# Designing a minibinder for Burkholderia mallei HscB

The binder covers a mostly helical surface on its target, the co-chaperone protein HscB homolog from Burkholderia mallei. A proline, a leucine and methionines form a greasy strip there, which gives way to a run of mainly acidic side chains. Alongside it, another helical stretch presents a phenylalanine and an arginine.

Target sequence: MVSLKDSHFDLFHLPARFALDEPTLDAAYRAVQSQVHPDRFAAAGDAQKRIAMQWATRANEAYQTLRDPLKRATYLLHLRGVDVGAENNTAMEPAFLMQQMEWRERIEDAAGAKNVDALDALLAELRDERRARLAKLGALLDSGSDQGAAEAVRQLMFVERVSAEIGAQIERLEH

Starting binder: MLETIKRIAEELEKEPPSPEEKEIVQAMINMLRRFIEDGGYPPEIVKKFAEYAKRFLNSIKRKNQ

The two are predicted to dock like this:
């Protein structure tokens, strides 16, 4: 029986690392869910039903955390005693700040001109940027460079926020 | 250059940013202060950053009018 103190990786019998085979995670999640599904406890008492519901909830939380690379990395850093949210903005590099300012300028210009094609092109650039930064994050986590990995996570959170903003602008302009 | 950076930082501190801009504006202010306090940054990076920061400041001022 999996202990409530076990990690999300332990729940699915996966190694605690960034690299993860998504079909393997999906299969492990389905297996856990079949063991705790309410149908298996239809004739059980209230206490057993409550325990099953707790495990179903925990399995879903673990799955949602591990299937998203950014949440997975944040969780790994948490297990290693590193709090991604503990740093303020003072650690940002000048080049990344200038890149953020440039992205926001391009969004404002494209949105003001109602130029959906420019917003789409920028979103594609951010997709490539995300992919490259995730690869770097994986390498930093594998090498034990946890503070560098925490910075990479914070930068990726910003990339994801900007991507979401562009998507919202496109949605508004197409309606 | 240091006088220009001080002026930009002071003006950024006085202009209310939008909620979406609050985090990046604070990071800009902090970076400008580090440029003043720490002479270890290449001058071309400092100058380029100041140009970006001034454009961003002017955009905020237009929105606040």
């Amino acid at each position: 029986m999996v202990s409530l103190k076990d990690s999300h990786f332990d729940l699915f019998h996966l190694p605690a690392r960034f690299a993860l085979d998504e079909p393997t995670l999906d299969a492990a999640y389905r297996a856990v869910q079949s063991q705790v599904h309410p149908d298996r406890f239809a004739a059980a008492g209230d206490a057993q039903k409550r325990i099953a519901m707790q495990w179903a909830t925990r399995a879903n939380e673990a799955y949602q955390t591990l299937r998203d690379p950014l949440k997975r990395a944040t969780y790994l850093l948490h297990l290693r005693g590193v709090d991604v949210g503990a740093e303020n903005n003072t650690a940002m590099e000048p080049a990344f700040l200038m890149q953020q300012m440039e992205w926001r300028e391009r969004i404002e210009d494209a949105a003001g001109a109602k130029n959906v094609d420019a917003l789409d092109a920028l979103l594609a650039e951010l997709r490539d940027e995300r992919r490259a930064r995730l690869a770097k994050l994986g390498a930093l986590l594998d090498s034990g460079s946890d503070q560098g990995a925490a910075e990479a996570v914070r930068q990726l959170m910003f990339v994801e926020r900007v991507s979401a903003e562009i998507g919202a602008q496109i949605e508004r302009l197409e309606h | 250059m240091l006088e220009t950076i001080k002026r930009i930082a002071e003006e950024l501190e006085k202009e209310p940013p939008s909620p979406e801009e609050k985090e990046i504006v604070q990071a800009m202010i902090n970076m400008l202060r580090r440029f003043i306090e720490d002479g270890g940054y290449p001058p071309e990076i400092v100058k380029k950053f100041a140009e970006y920061a001034k454009r961003f400041l002017n955009s905020i001022k237009r929105k606040n009018q």

Every structure and outcome described here is computed, and none is measured.

The binder has 65 residues, so any higher residue number belongs to the target. It lays its second and third helices over the strip formed by target P94, L97, M98 and M101. Each variant is built from the best design so far, the incumbent, and compared with it. Edits carry forward only when a variant becomes the new incumbent.

1. Problem: What does E23Y do in the binder's second helix? Solution: The predicted effect is neutral. The glutamate lies against target F158 and forms a salt bridge with R161. Tyrosine gives up the charge pairing but rests against both residues, which may make up for the loss.

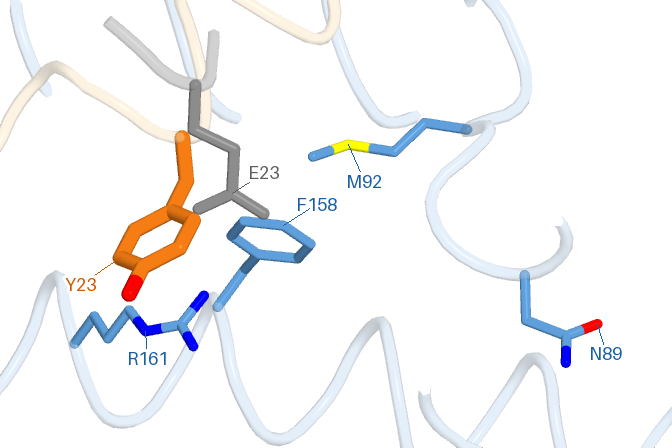
E23Y near target F158 and R161, with the old side chain in gray, the new one in orange and target residues in blue. In every panel, a dashed line is a polar contact in that particular model; a bond that most other predictions lack is treated as absent in the text.

2. Problem: How does E23T fare at the same position? Solution: It is predicted to bind worse. Threonine still touches target F158 but loses R161. Since glutamate and tyrosine both reach that arginine, reach seems to matter more here than negative charge.

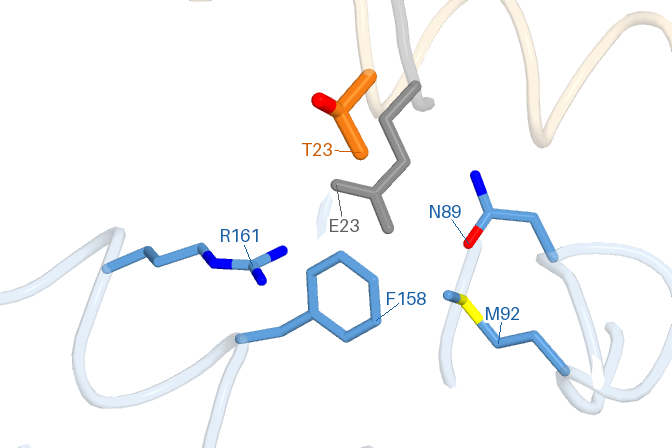
E23T beside target N89, M92, F158 and R161.

3. Problem: What follows from M28I, further along the second helix? Solution: The modelled interaction gets stronger, and this variant becomes the incumbent. Both side chains meet target M101, while binder I24 loses its contacts with Q100 and M101, so the contacts alone do not explain the gain. The less flexible isoleucine may simply settle into place more easily.

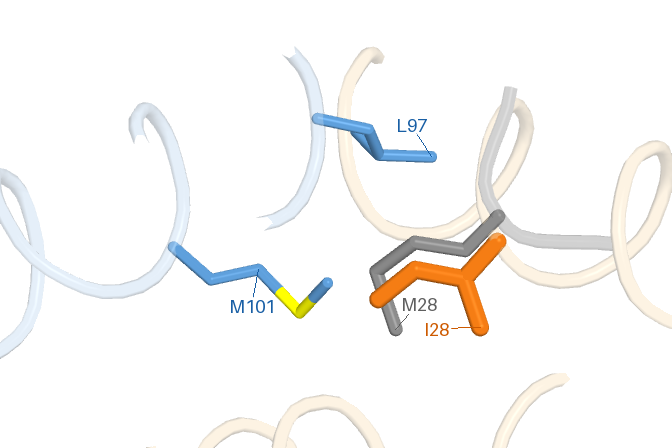
M28I next to target L97 and M101.

4. Problem: What happens with I8L+E21D+A27L+F56Y, spread over all three helices? Solution: The variant ties with the incumbent in silico. Binder E21 sits near the like-charged target E108, whereas D21 pairs with R104. L27 adds M92 and F158 to alanine's contact with L97. Y56 keeps the old ring's packing but loses a backbone hydrogen bond to E105, and position 8 has no steady target contact either way. Gains and losses may cancel.

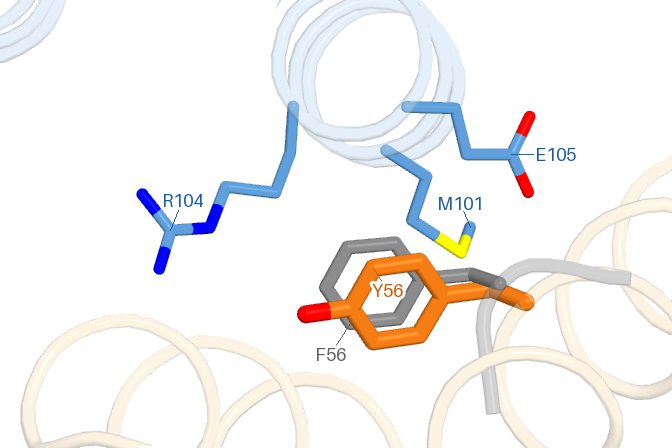
F56Y among target M101, R104 and E105.

5. Problem: How does Y52V affect the third helix's contribution? Solution: Predicted binding is about the same. Valine touches target M98 and M101 as tyrosine does, which suggests that this position can manage without an aromatic ring.

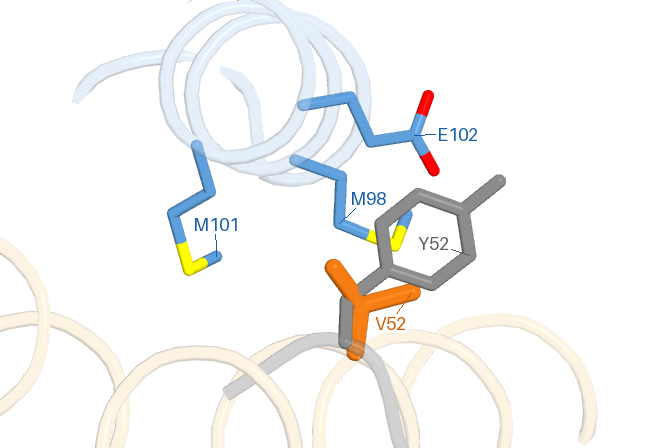
Y52V with target M98, M101 and E102.

6. Problem: Where does I24L+M31Q+Y52T+F56Y stand? Solution: It is level with the incumbent by the score. On the second helix, position 24 trades target R104 for Q100 and F158, and Q31 reaches L97 as well as P94. On the third, T52 retains M98 and M101, while Y56 keeps M101 and R104 but stops packing against E105. Binder A27 and I45 lose touch with the greasy strip, so contacts shift without an evident benefit.

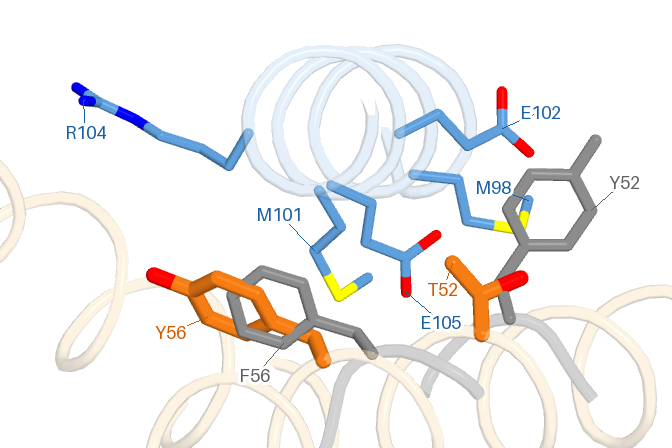
F56Y and Y52T facing target M98, M101, E102, R104 and E105.

7. Problem: What comes of E20Y, near the start of the second helix? Solution: The modelled interaction holds steady. Glutamate only grazes target R104 and E165, whereas tyrosine hydrogen-bonds to Q100 and leans on R104 and V162. The contacts leave it unclear why this fuller engagement brings no advantage.

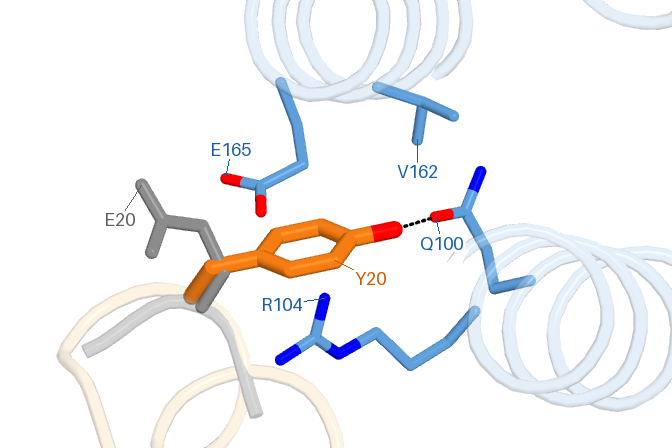
E20Y near target Q100, R104, V162 and E165.

8. Problem: How does I24Y, one turn further on, compare? Solution: It is predicted to bind about equally well. Isoleucine contacts target R104, and tyrosine extends that to Q100, M101 and F158, with a hydrogen bond to the M101 backbone. However, binder F56 loses M101 and R104, so one ring may just be taking over from another.

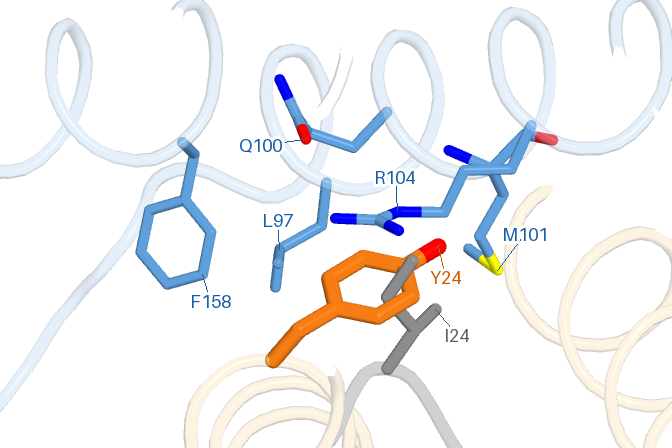
I24Y amid target L97, Q100, M101, R104 and F158.

9. Problem: What is the effect of K48F in the third helix? Solution: The predicted effect is strongly negative. Lysine lies against target M98, but with phenylalanine the binder can no longer be placed on the target with confidence. A rigid, uncharged ring may be a poor substitute for a flexible chain whose charged tip can stay in water, though the uncertain structure cannot confirm this.

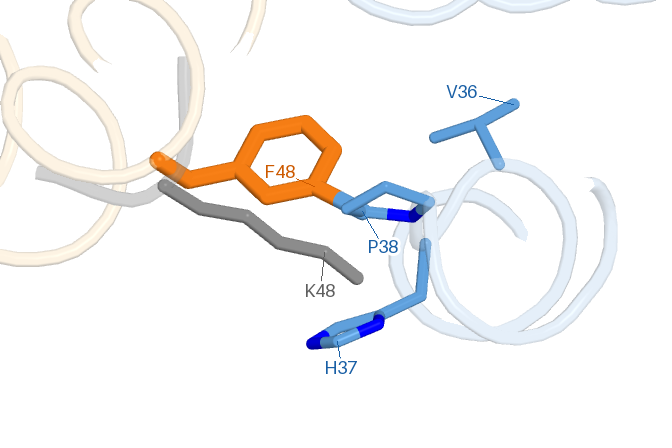
K48F, with the old binder overlaid on the new pose and target V36, H37 and P38 drawn.

10. Problem: What does S18R do in the loop before the second helix? Solution: It makes no appreciable difference in silico. Neither serine nor arginine holds a lasting contact with the target, so the added charge appears to find no partner.

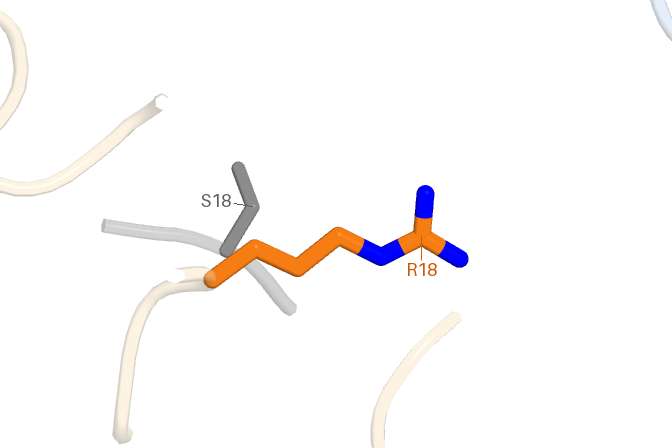
S18R, with no target residue near enough to draw.

11. Problem: How does the second helix respond to I28V? Solution: The variant is superior by the score and takes over as incumbent. Valine keeps the contact with target M101, while binder I24 regains Q100 and E20 gains a backbone hydrogen bond to R104 and a contact with E165. The progression from methionine through isoleucine to valine suggests that a compact side chain here helps the helix seat itself.

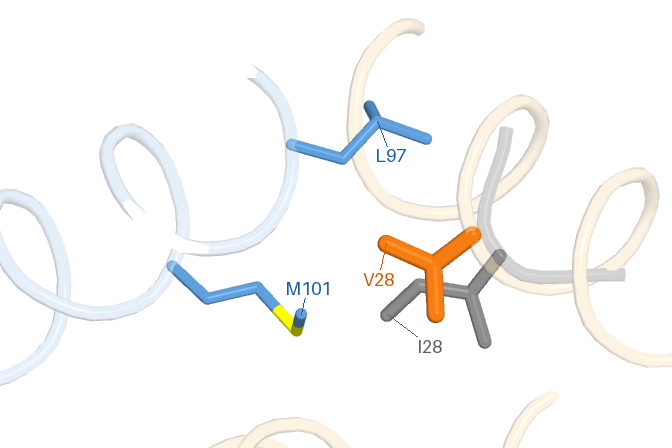
I28V beside target L97 and M101.

12. Problem: What does I24L do on its own? Solution: Predicted binding stays where it was. In this incumbent, isoleucine touches target M92, Q100 and F158. Leucine keeps Q100 and exchanges the others for M101, so either hydrophobic shape seems able to find partners.

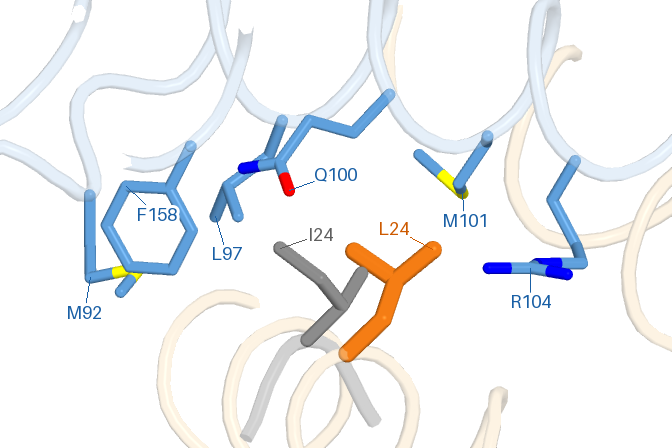
I24L surrounded by target M92, Q100, M101 and F158.

13. Problem: What happens with F49I in the third helix? Solution: The variant underperforms badly in silico. Phenylalanine spans target P94, L97, M98 and M101, the whole greasy strip. With isoleucine, no reliable arrangement of the complex emerges. The likely reason is that a smaller, branched side chain, although hydrophobic, cannot cover the same surface as the ring.

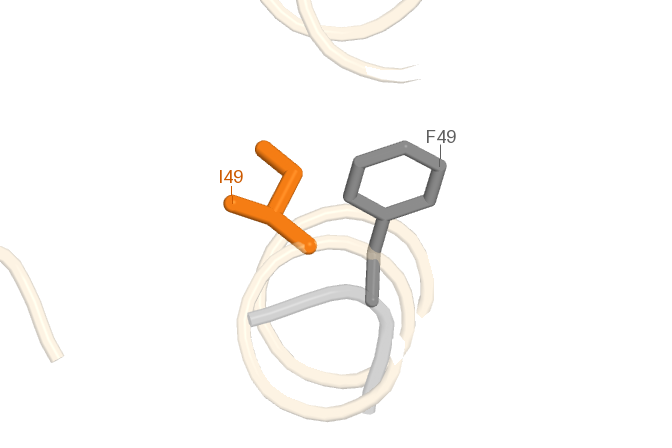
F49I, with the old binder overlaid on the new pose and no target residue near enough to draw.

14. Problem: How does K48R+Y52T+K54E+S59V, all in the third helix, perform? Solution: It is predicted to bind slightly better and becomes the incumbent. R48 keeps target M98, and T52 adds E102 to M98 and M101. V59 rests against E105 and E108, which serine only brushes, while position 54 has no steady target contact before or after. Binder A53 also gains M101, and R55 gains a salt bridge with E102. Because the edits arrive together, none can take the credit alone.

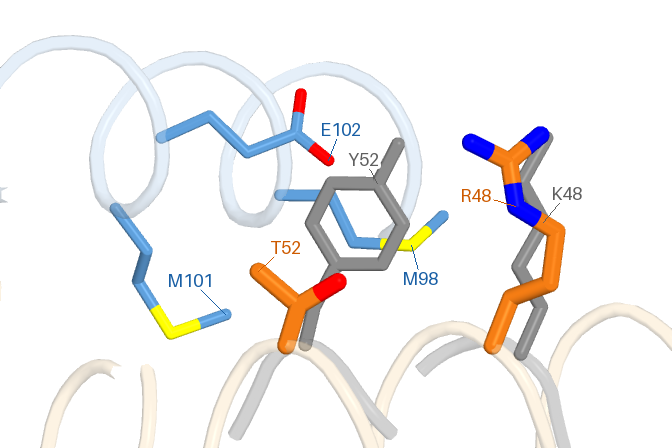
Y52T and K48R opposite target M98, M101 and E102.

15. Problem: What results from E23Y+A27E+T52N+R55K? Solution: The modelled interaction is essentially unchanged. Y23 again replaces the salt bridge to target R161 with packing, and E27 reaches M92 and F158 as well as L97. N52 loses E102. K55 only skims E105, giving up arginine's salt bridges to E102 and E105. Added packing on the second helix may offset losses on the third.

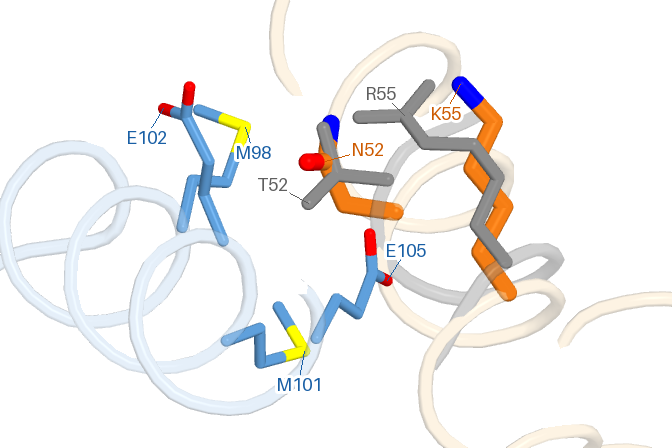
T52N and R55K near target M98, M101, E102 and E105.

16. Problem: How does F56Y behave as a single edit? Solution: The predicted effect is negligible. Either ring lies against target M101 and R104, so the extra hydroxyl appears to be accommodated without contributing much.

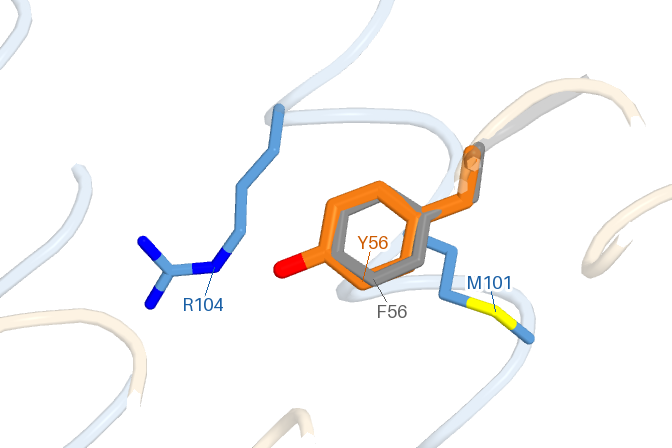
F56Y alongside target M101 and R104.

17. Problem: What about F35Y, late in the second helix? Solution: The variant matches the incumbent by the score. Phenylalanine sits against target P94, whereas tyrosine hardly reaches it, and binder Y41 and I45 also lose that proline. The contacts do not explain why these losses carry no clear cost.

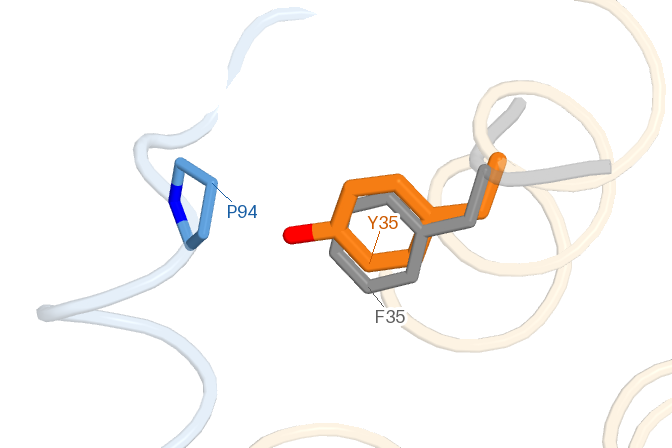
F35Y near target P94.

18. Problem: Where does I24L+R34K+A53S+V59S land? Solution: It performs comparably in silico. L24 exchanges target F158 for M101, and K34 loses arginine's faint contact with A91. S53 only grazes M101, and S59 only grazes E108. A new salt bridge from binder R62 to E108 and a backbone hydrogen bond from E20 to R104 may compensate for the thinner packing.

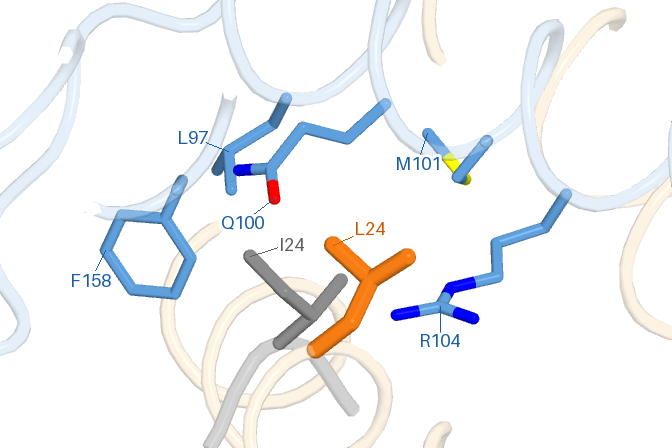
I24L with target L97, Q100, M101, R104 and F158.

19. Problem: What does R55Y do in the third helix? Solution: The modelled interaction gets weaker. Tyrosine still touches target E105 and hydrogen-bonds to D109, but arginine's salt bridges to E102 and E105 disappear, and binder V59 loses E105. Lysine also lacks those bridges in variant 15, which ties, so positive charge near this acidic patch may matter more than a particular bridge. The other edits in that variant make this inference tentative.

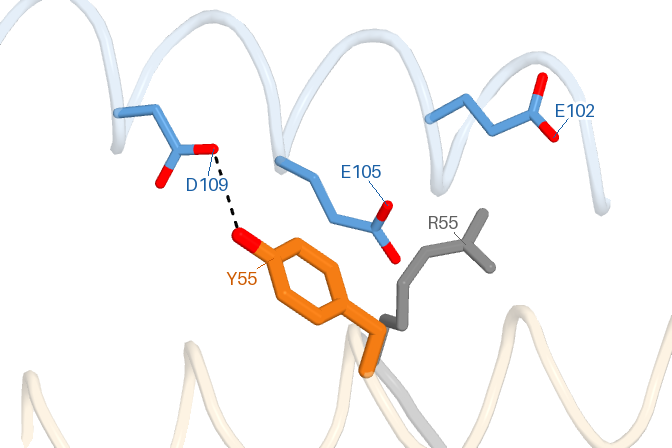
R55Y facing target E102, E105 and D109.

The best design overall is variant 14, which differs from the start by M28V+K48R+Y52T+K54E+S59V. It is far superior to the starting design by the score, and its interface is predicted with confidence.

Final binder: MLETIKRIAEELEKEPPSPEEKEIVQAVINMLRRFIEDGGYPPEIVKRFAETAERFLNVIKRKNQ

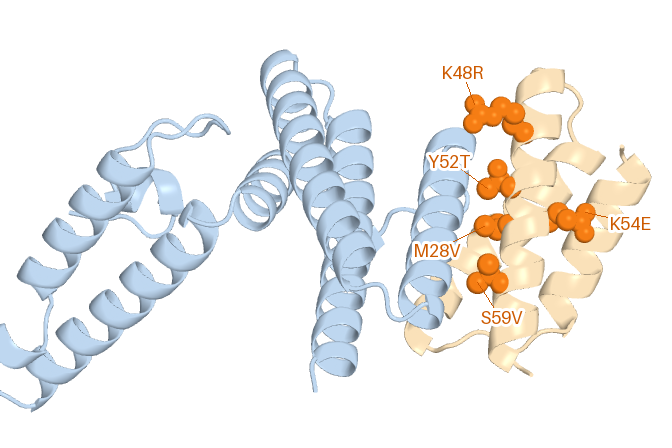
The whole final complex, with the target in pale blue, the binder in pale orange and side chains that differ from the start as orange spheres.

The predictions favor a binder that covers target P94, L97, M98 and M101 with a well-fitted hydrophobic face. Binder F49 spans that strip and is best kept as a broad aromatic ring, while position 28 does best with a compact valine against M101. Binder A27, M31, F35, Y41, I45 and A53 complete the cover, and either phenylalanine or tyrosine serves at position 56.

Around that core, the models favor long side chains: lysine or arginine at binder position 48 beside target M98, a positive residue at 55 facing E102 and E105, and glutamate or tyrosine at 23 to reach both F158 and R161. Binder R62 and K63 extend the charge pairing to target D109 and E108, respectively. Positions 24 and 52 accept a range of side chains, and extra contacts at 20 or 24 do not by themselves improve predicted binding.

The predictions argue most strongly against isoleucine at binder position 49 and phenylalanine at 48. They also disfavor shortening position 23 to threonine, replacing the positive charge at 55 with tyrosine, and leaving a long methionine at 28.